Student: An arginine sits beside an aspartate on a helix of our target, a putative quinol monooxygenase from Actinomycetes. The site also takes in nearby strands and loops, and the binder is a nanobody.

Target: MAMPITAMLMLYIRPECREAFIEAVGEVLLQAREEPGCLFLHAQEVVDEPGTFVLLERWRDLEEYRDVVLQQEYFKSYLELSESMYAKPRVVTVLNPVA

Starting nanobody: QVQLVESGGGSVQAGGSLRLSCAASGKTFYLLAMGWFRQAPGKEREGVAALNLLQKKTYYADSVKGRFTVSLDNAKNTVYLQMNSLKPEDTALYYCAASFRLSDSMLRPENYAYWGQGTQVTVSA

Computed backbone of the complex, before any changes:
């Protein structure tokens, strides 16, 4: 039985990497939105905090996301590229949809 | 919404082994992190070993690398800590912890929302 996941990701990017990160995340999201299990994927930057990004995402099935989507080469390539760009550790929080 | 119950603590002599268990119940499907922490008298709670349940990765404190192994049995919703080559310095109250939040700082206690009551491990010289 499919078990959807809704999550918020807080991403903290070093100032010198901001433009490279926007390009990298934009590219990976274009491909990720093509995945059949992607229900939505939105990337935003906090208005008064350049380099602090918020991703809101929902996938139709957590196990598919974990075991198939995260294992795709384009996703692994993004994760490897962006690893050096973080000013501090990213945070993933599971959310309950309420509306 | 998550209850954690530790077991397997006890007293052993230095060089011995113990296996701790942490049974998770409640709303466990969306847990992203689980870990083991310990607190000796007069010291702050410290991370011992943890699991990133999304990326299926394990993390260890430098003081236990090579001696302790953390693992998960999904069918039983149970996390284990195999502790080998125990030293008197490993004496502490050991806690299981879990969270619906995942941070790359896996061994920081403040990143965990659910905690067990703890199980005592005592290692005598």

How do they meet?

Tutor: All structures and binding effects here come from computation, not measurement. Numbering runs sequentially along each chain, without an antibody scheme. In the binder's CDR2, Lys56 touches that target pair, Arg66 and Asp67, while Leu54 lies against the same helix. CDR1 covers a hydrophobic patch around target Met3, Leu62 and Val94, and CDR3 pairs backbone to backbone with the target strand at Val92 and Val94. Each design is compared with its parent, the best so far.

Student: What does L54Y/D104Q do?

Tutor: It is predicted to weaken binding greatly. The parent's Leu54 rests on target Tyr65, Arg66 and Leu70, and its Asp104 forms a salt bridge with target Arg90. The mutations add bulk and remove a charge, but without a reliable pose neither can be singled out.

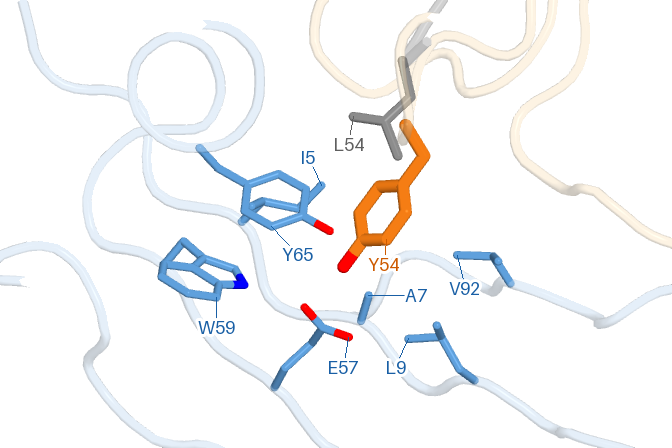
L54Y near target Ile5, Glu57 and Tyr65, with the old side chain gray, the new one orange and target residues blue. These views use one predicted model apiece and draw its polar contacts as dashes; the text counts only contacts that most of the models share.

Student: And Y30I/K56R/S103E?

Tutor: That comes out far behind in the prediction. Binder Tyr30 spans target Met3, Pro4, Ile5, Leu62 and Val94 and hydrogen-bonds to the Pro4 backbone. Isoleucine has neither ring nor hydroxyl, which may matter, though the new placement is uncertain.

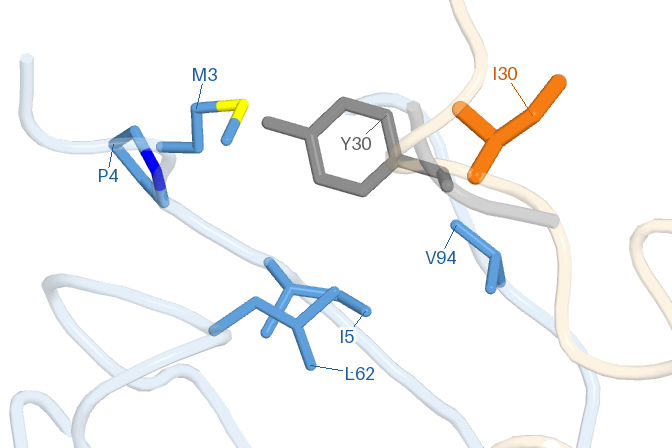
Y30I among target Met3, Pro4, Ile5, Leu62 and Val94.

Student: What about K56R/R101Q/S105N?

Tutor: It is predicted to be harmless but no better, so the parent stays. Arg56 preserves the salt bridge to target Asp67, Gln101 keeps contact with target Val91 and adds a hydrogen bond to Thr93, and residue 105 still only grazes target Pro89.

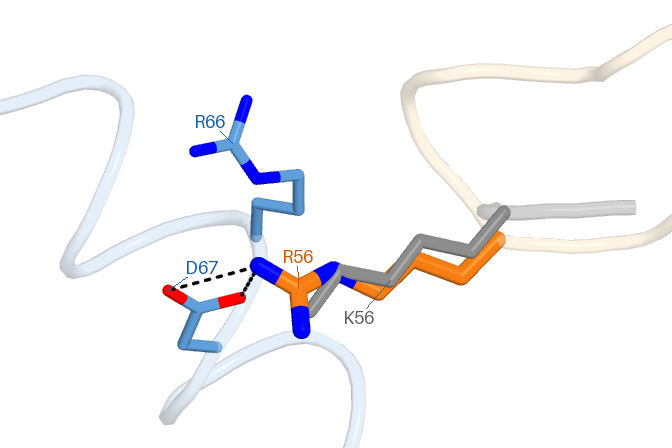
K56R beside target Arg66 and Asp67.

Student: How does F29D/Y30F/S103T fare?

Tutor: It underperforms in silico. In CDR1 it removes the Phe29 ring, which lay against target Met3 and Leu62, and the Tyr30 hydroxyl. No dependable structure emerges to show what replaces those contacts.

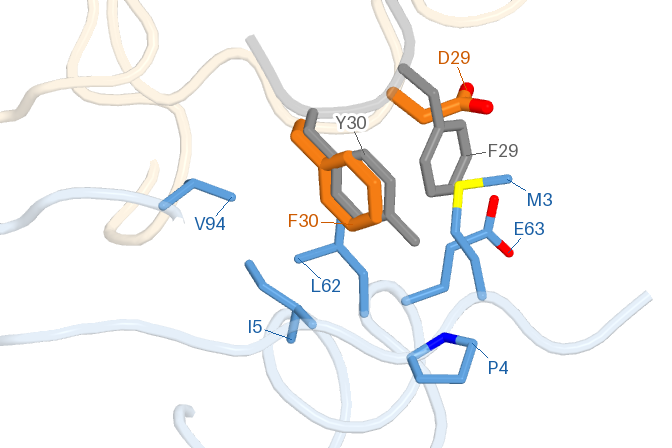
Y30F and F29D near target Met3, Pro4, Leu62 and Glu63.

Student: S103M/D104H, in CDR3?

Tutor: The pair is computed to be unfavorable. Met103, like the serine, hardly reaches the target. His104 trades the Arg90 salt bridge for contacts with target Tyr12, Lys88 and Val91 and a hydrogen bond to the Pro89 backbone, apparently without net benefit.

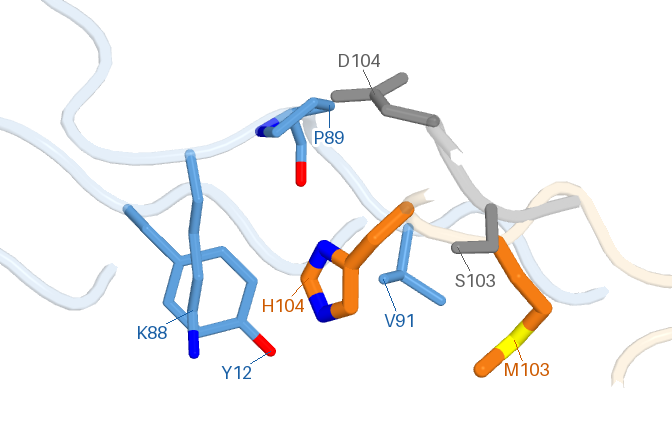
D104H and S103M near target Tyr12, Lys88, Pro89 and Val91, with the old binder laid onto the new pose.

Student: What happens with R101Y/S103D?

Tutor: Binding is predicted to weaken. The parent's Arg101 leans on target Val91, and Ser103 skims the adjacent loop. The mutations make CDR3 more negative, but the pose is too uncertain to explain the loss.

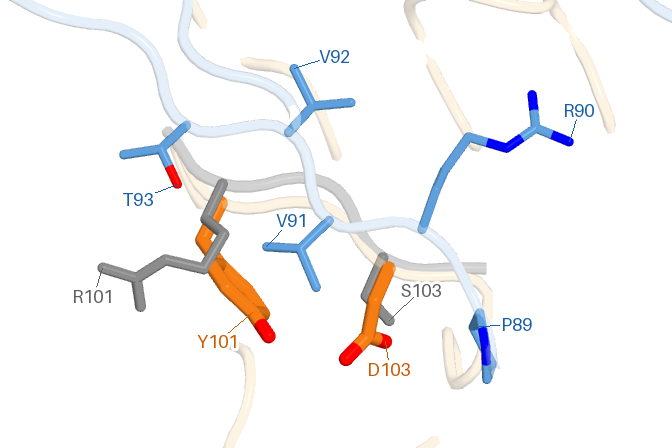
R101Y and S103D along target Pro89 to Thr93.

Student: And F29D/L102V?

Tutor: This comes out ahead in the prediction and becomes the parent. Asp29 keeps target Met3 but lets go of Leu62. Val102 retains both the backbone hydrogen bond and the packing with target Val92. Binder Arg101 shifts to target Thr93, Ser103 settles on target Val91, and Asp104 loses its salt bridge. Valine favors extended backbones and may suit the strand pairing, although neither mutation is isolated.

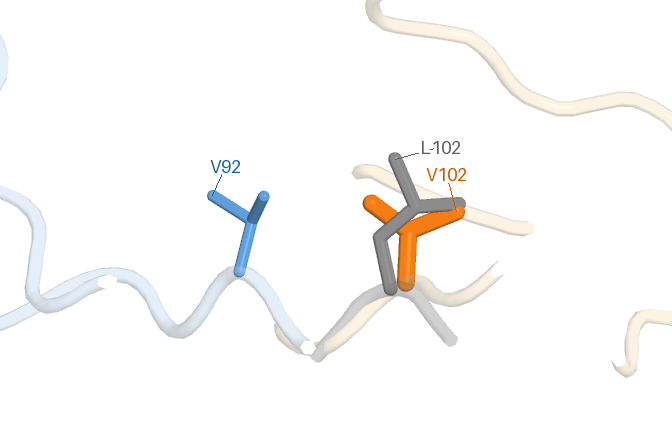
L102V beside target Val92.

Student: What does L54Y/K56Y/R101Y do to that parent?

Tutor: It is predicted to be harmful. Tyr54 reaches target Ile5, Ala7 and Val92 and hydrogen-bonds to Glu57, but leaves Leu70. Tyr56 swaps the salt bridge with target Asp67 for a hydrogen bond to Arg66, while Tyr101 stays on target Thr93. Touching more residues need not mean fitting better.

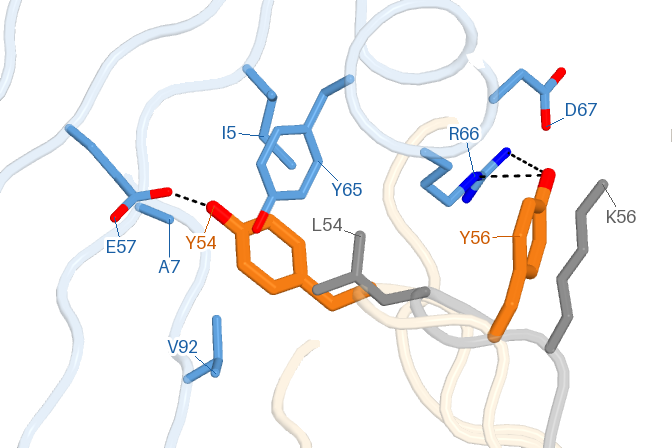
L54Y and K56Y with target Ile5, Glu57, Tyr65, Arg66 and Asp67.

Student: How about F100Y/D104Y?

Tutor: In silico, it underperforms. Tyr100 keeps the backbone bond to target Val94. Tyr104 gains packing and a backbone bond with target Arg90, while binder Ser103 slips off target Val91. The contacts give no clear reason for the loss.

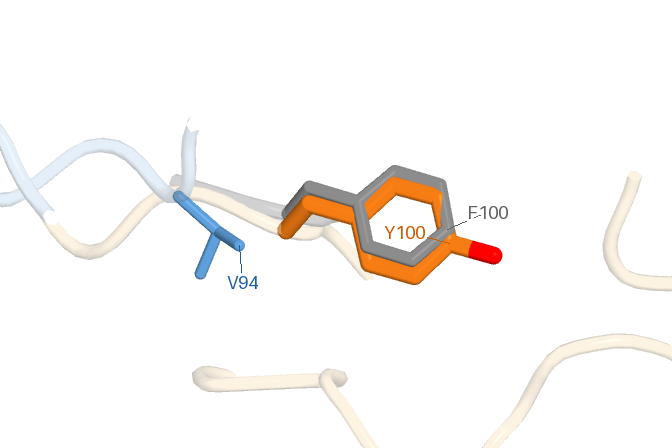
F100Y beside target Val94.

Student: L54I/S103M?

Tutor: That is computed to be strongly unfavorable. In the parent, Leu54 sits against target Tyr65 and Leu70, and Ser103 against target Val91. Isoleucine branches closer to the backbone and might fit the helix poorly, but there is no trustworthy pose to check.

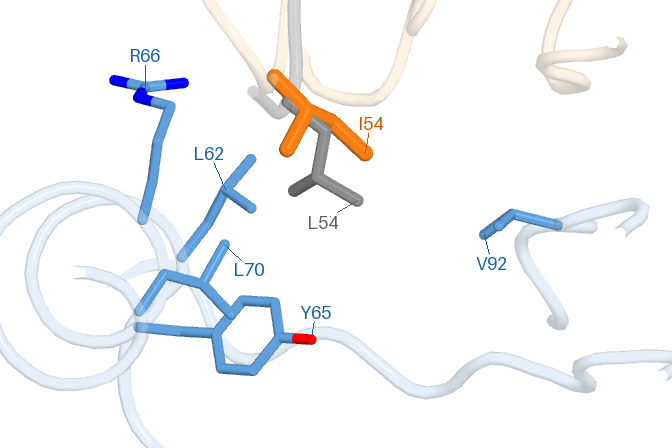
L54I among target Leu62, Tyr65, Arg66, Leu70 and Val92.

Student: What comes of L53D/K56A?

Tutor: It falls behind in the prediction. Asp53 makes a salt bridge with target Arg66, which leucine only brushed, but Ala56 cannot reach target Asp67. Binder Leu32 also loses target Val92 and Val94, and Leu54 loses target Leu70. Those losses plausibly outweigh the new charge pair.

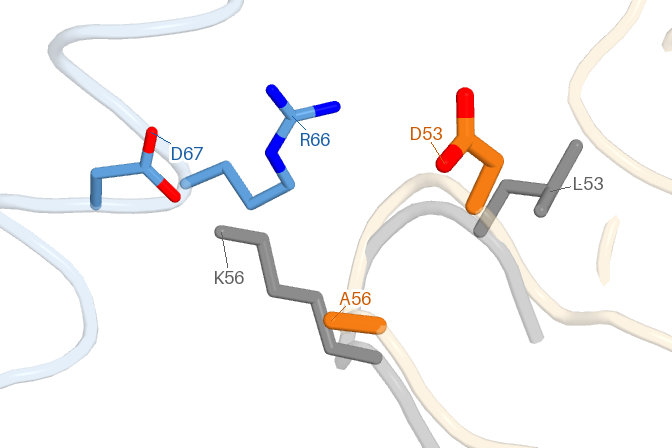
K56A and L53D beside target Arg66 and Asp67.

Student: And K56R/F100Y/S105D?

Tutor: It outperforms the parent in silico, and all three mutations carry forward. Arg56 keeps the salt bridge to target Asp67, Tyr100 keeps the backbone bond to target Val94, and Asp105 remains at the fringe near target Pro89. Such similar contacts leave the gain unexplained.

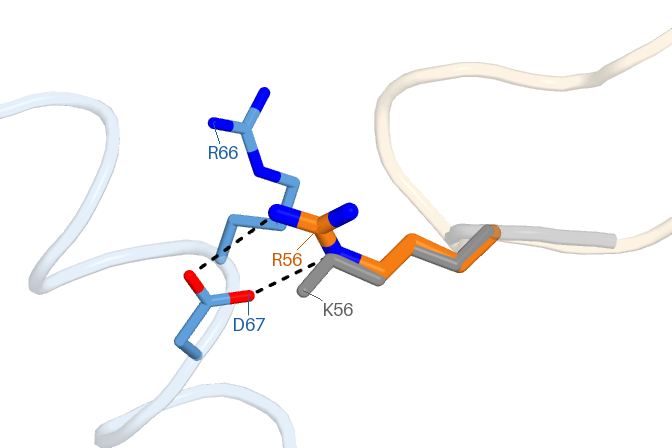
K56R with target Arg66 and Asp67.

Student: What does D29E/L54I give?

Tutor: A large predicted weakening of binding. Glu29 touches target Met3 as aspartate did, but Ile54 loses leucine's close fit against target Tyr65, Leu70 and Val92. Binder Asp104 regains its salt bridge without rescuing the design. Both Ile54 designs drop sharply, suggesting that shape matters here as well as hydrophobicity.

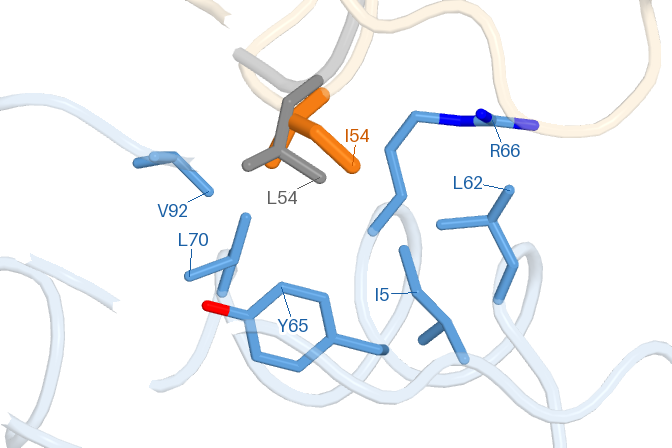
L54I near target Tyr65, Arg66, Leu70 and Val92.

Student: How does Y30R/R56E compare?

Tutor: It is computed to be unfavorable. Arg30 gains a hydrogen bond to target Asn96 but abandons Pro4 and Ile5. Glu56 pairs with target Arg66 yet now sits near the negative Asp67. Either charge at binder position 56 meets both a partner and a like charge.

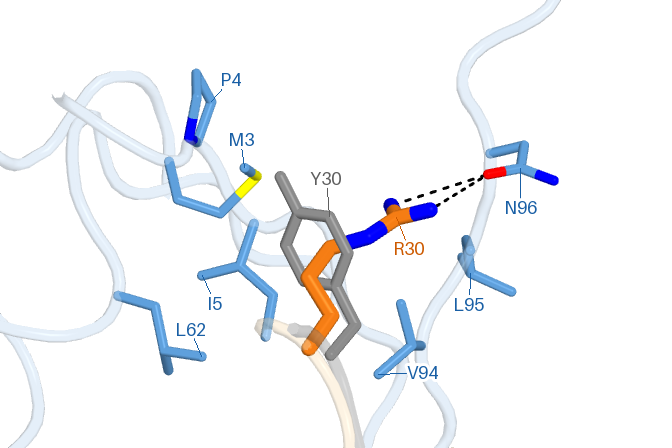
Y30R with target Met3, Pro4, Ile5, Val94 and Asn96.

Student: R56W/R101S?

Tutor: This is predicted to strengthen binding and becomes the parent. Trp56 lies against target Arg66 and hydrogen-bonds to Asp67, so it may engage both without charge repulsion. Ser101 adds a hydrogen bond to target Thr93, and binder Ser103 returns to target Val91. Either mutation could supply the gain.

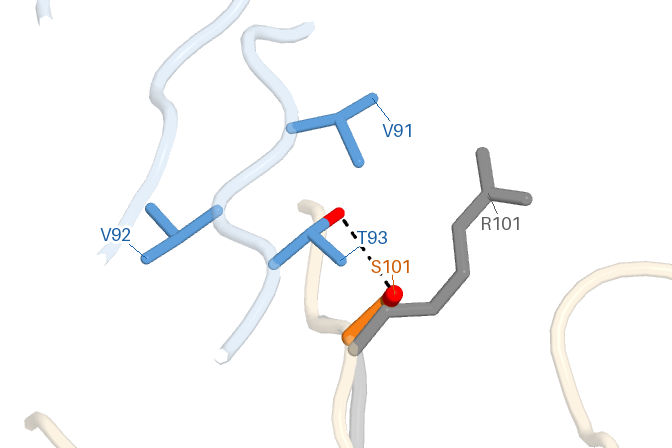
R101S beside target Val91, Val92 and Thr93.

Student: What about Y30L/S103T/D104Y?

Tutor: The prediction puts it far behind. Leu30 keeps much of the hydrophobic patch but loses target Pro4 and its backbone hydrogen bond. Thr103 loosens from target Val91, while Tyr104 adds contact with target Arg90. The missing hydrogen bond may contribute.

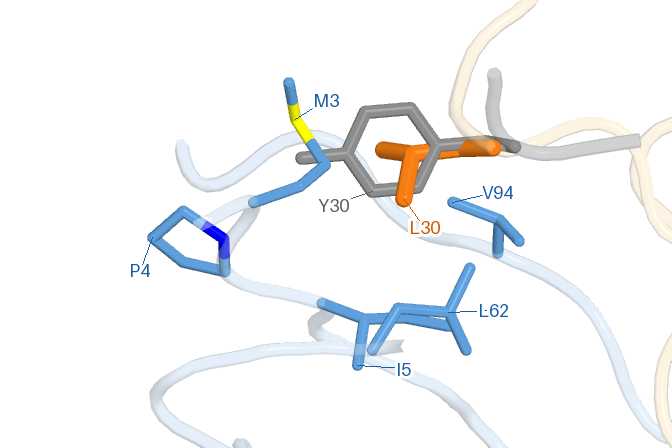
Y30L among target Met3, Pro4, Ile5, Leu62 and Val94.

Student: And W56R/S103T/D104Y?

Tutor: It is predicted to be very harmful. Arg56 restores the salt bridge to target Asp67, along with the like charge beside Arg66. Thr103 and Tyr104 both gain hydrogen bonds to target Arg90. This design and the previous one share S103T/D104Y, casting suspicion on that pair, though its contacts do not show why.

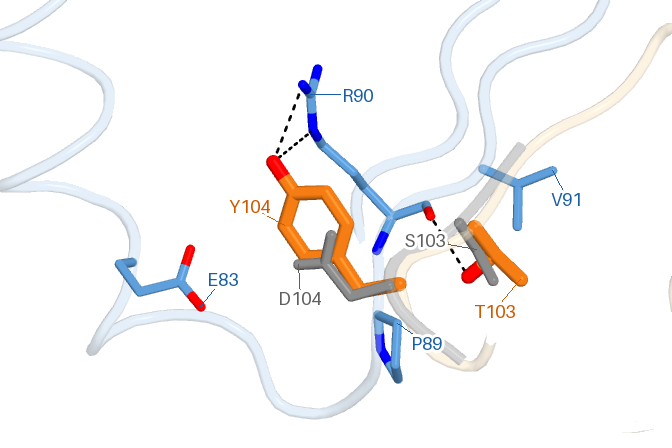
D104Y and S103T near target Glu83, Pro89, Arg90 and Val91.

Student: Which design is best overall?

Tutor: The one carrying F29D/K56W/F100Y/R101S/L102V/S105D. It comes out far ahead of the start in the prediction, with a confidently modelled interface.

Its sequence: QVQLVESGGGSVQAGGSLRLSCAASGKTDYLLAMGWFRQAPGKEREGVAALNLLQWKTYYADSVKGRFTVSLDNAKNTVYLQMNSLKPEDTALYYCAASYSVSDDMLRPENYAYWGQGTQVTVSA

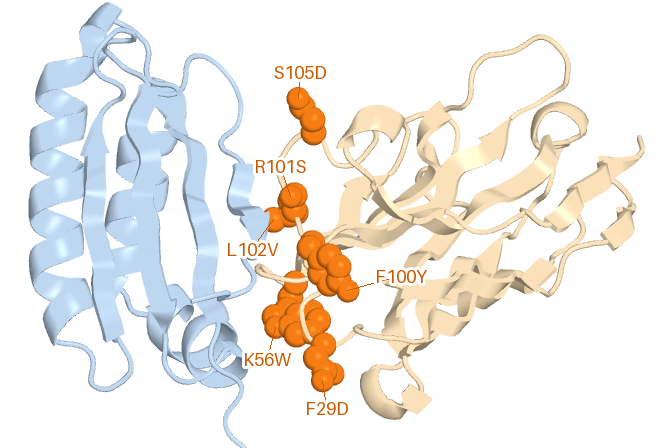
The whole final complex, with the target pale blue, the binder pale orange and side chains that differ from the start as orange spheres.

Student: So what does this target want from a binder?

Tutor: The predictions favor a CDR3 that pairs with the target strand, using the backbones of Tyr100 and Val102 against target Val94 and Val92, with a small hydrogen-bonding Ser101 at target Thr93. In CDR1, they favor Tyr30 covering the hydrophobic patch and bonding to target Pro4, supported by Leu32 on the strand's valines. Position 29 need not be aromatic. In CDR2, they favor leucine at 54 against the helix and tryptophan at 56, a neutral ring that can also donate a hydrogen bond, across target Arg66 and Asp67.

They argue against replacing binder Tyr30 or Leu54, or enlarging Ser103 or Asp104, since every design that does so falls behind, even when it adds contacts. Because the mutations come in groups, these preferences for individual positions remain inferences.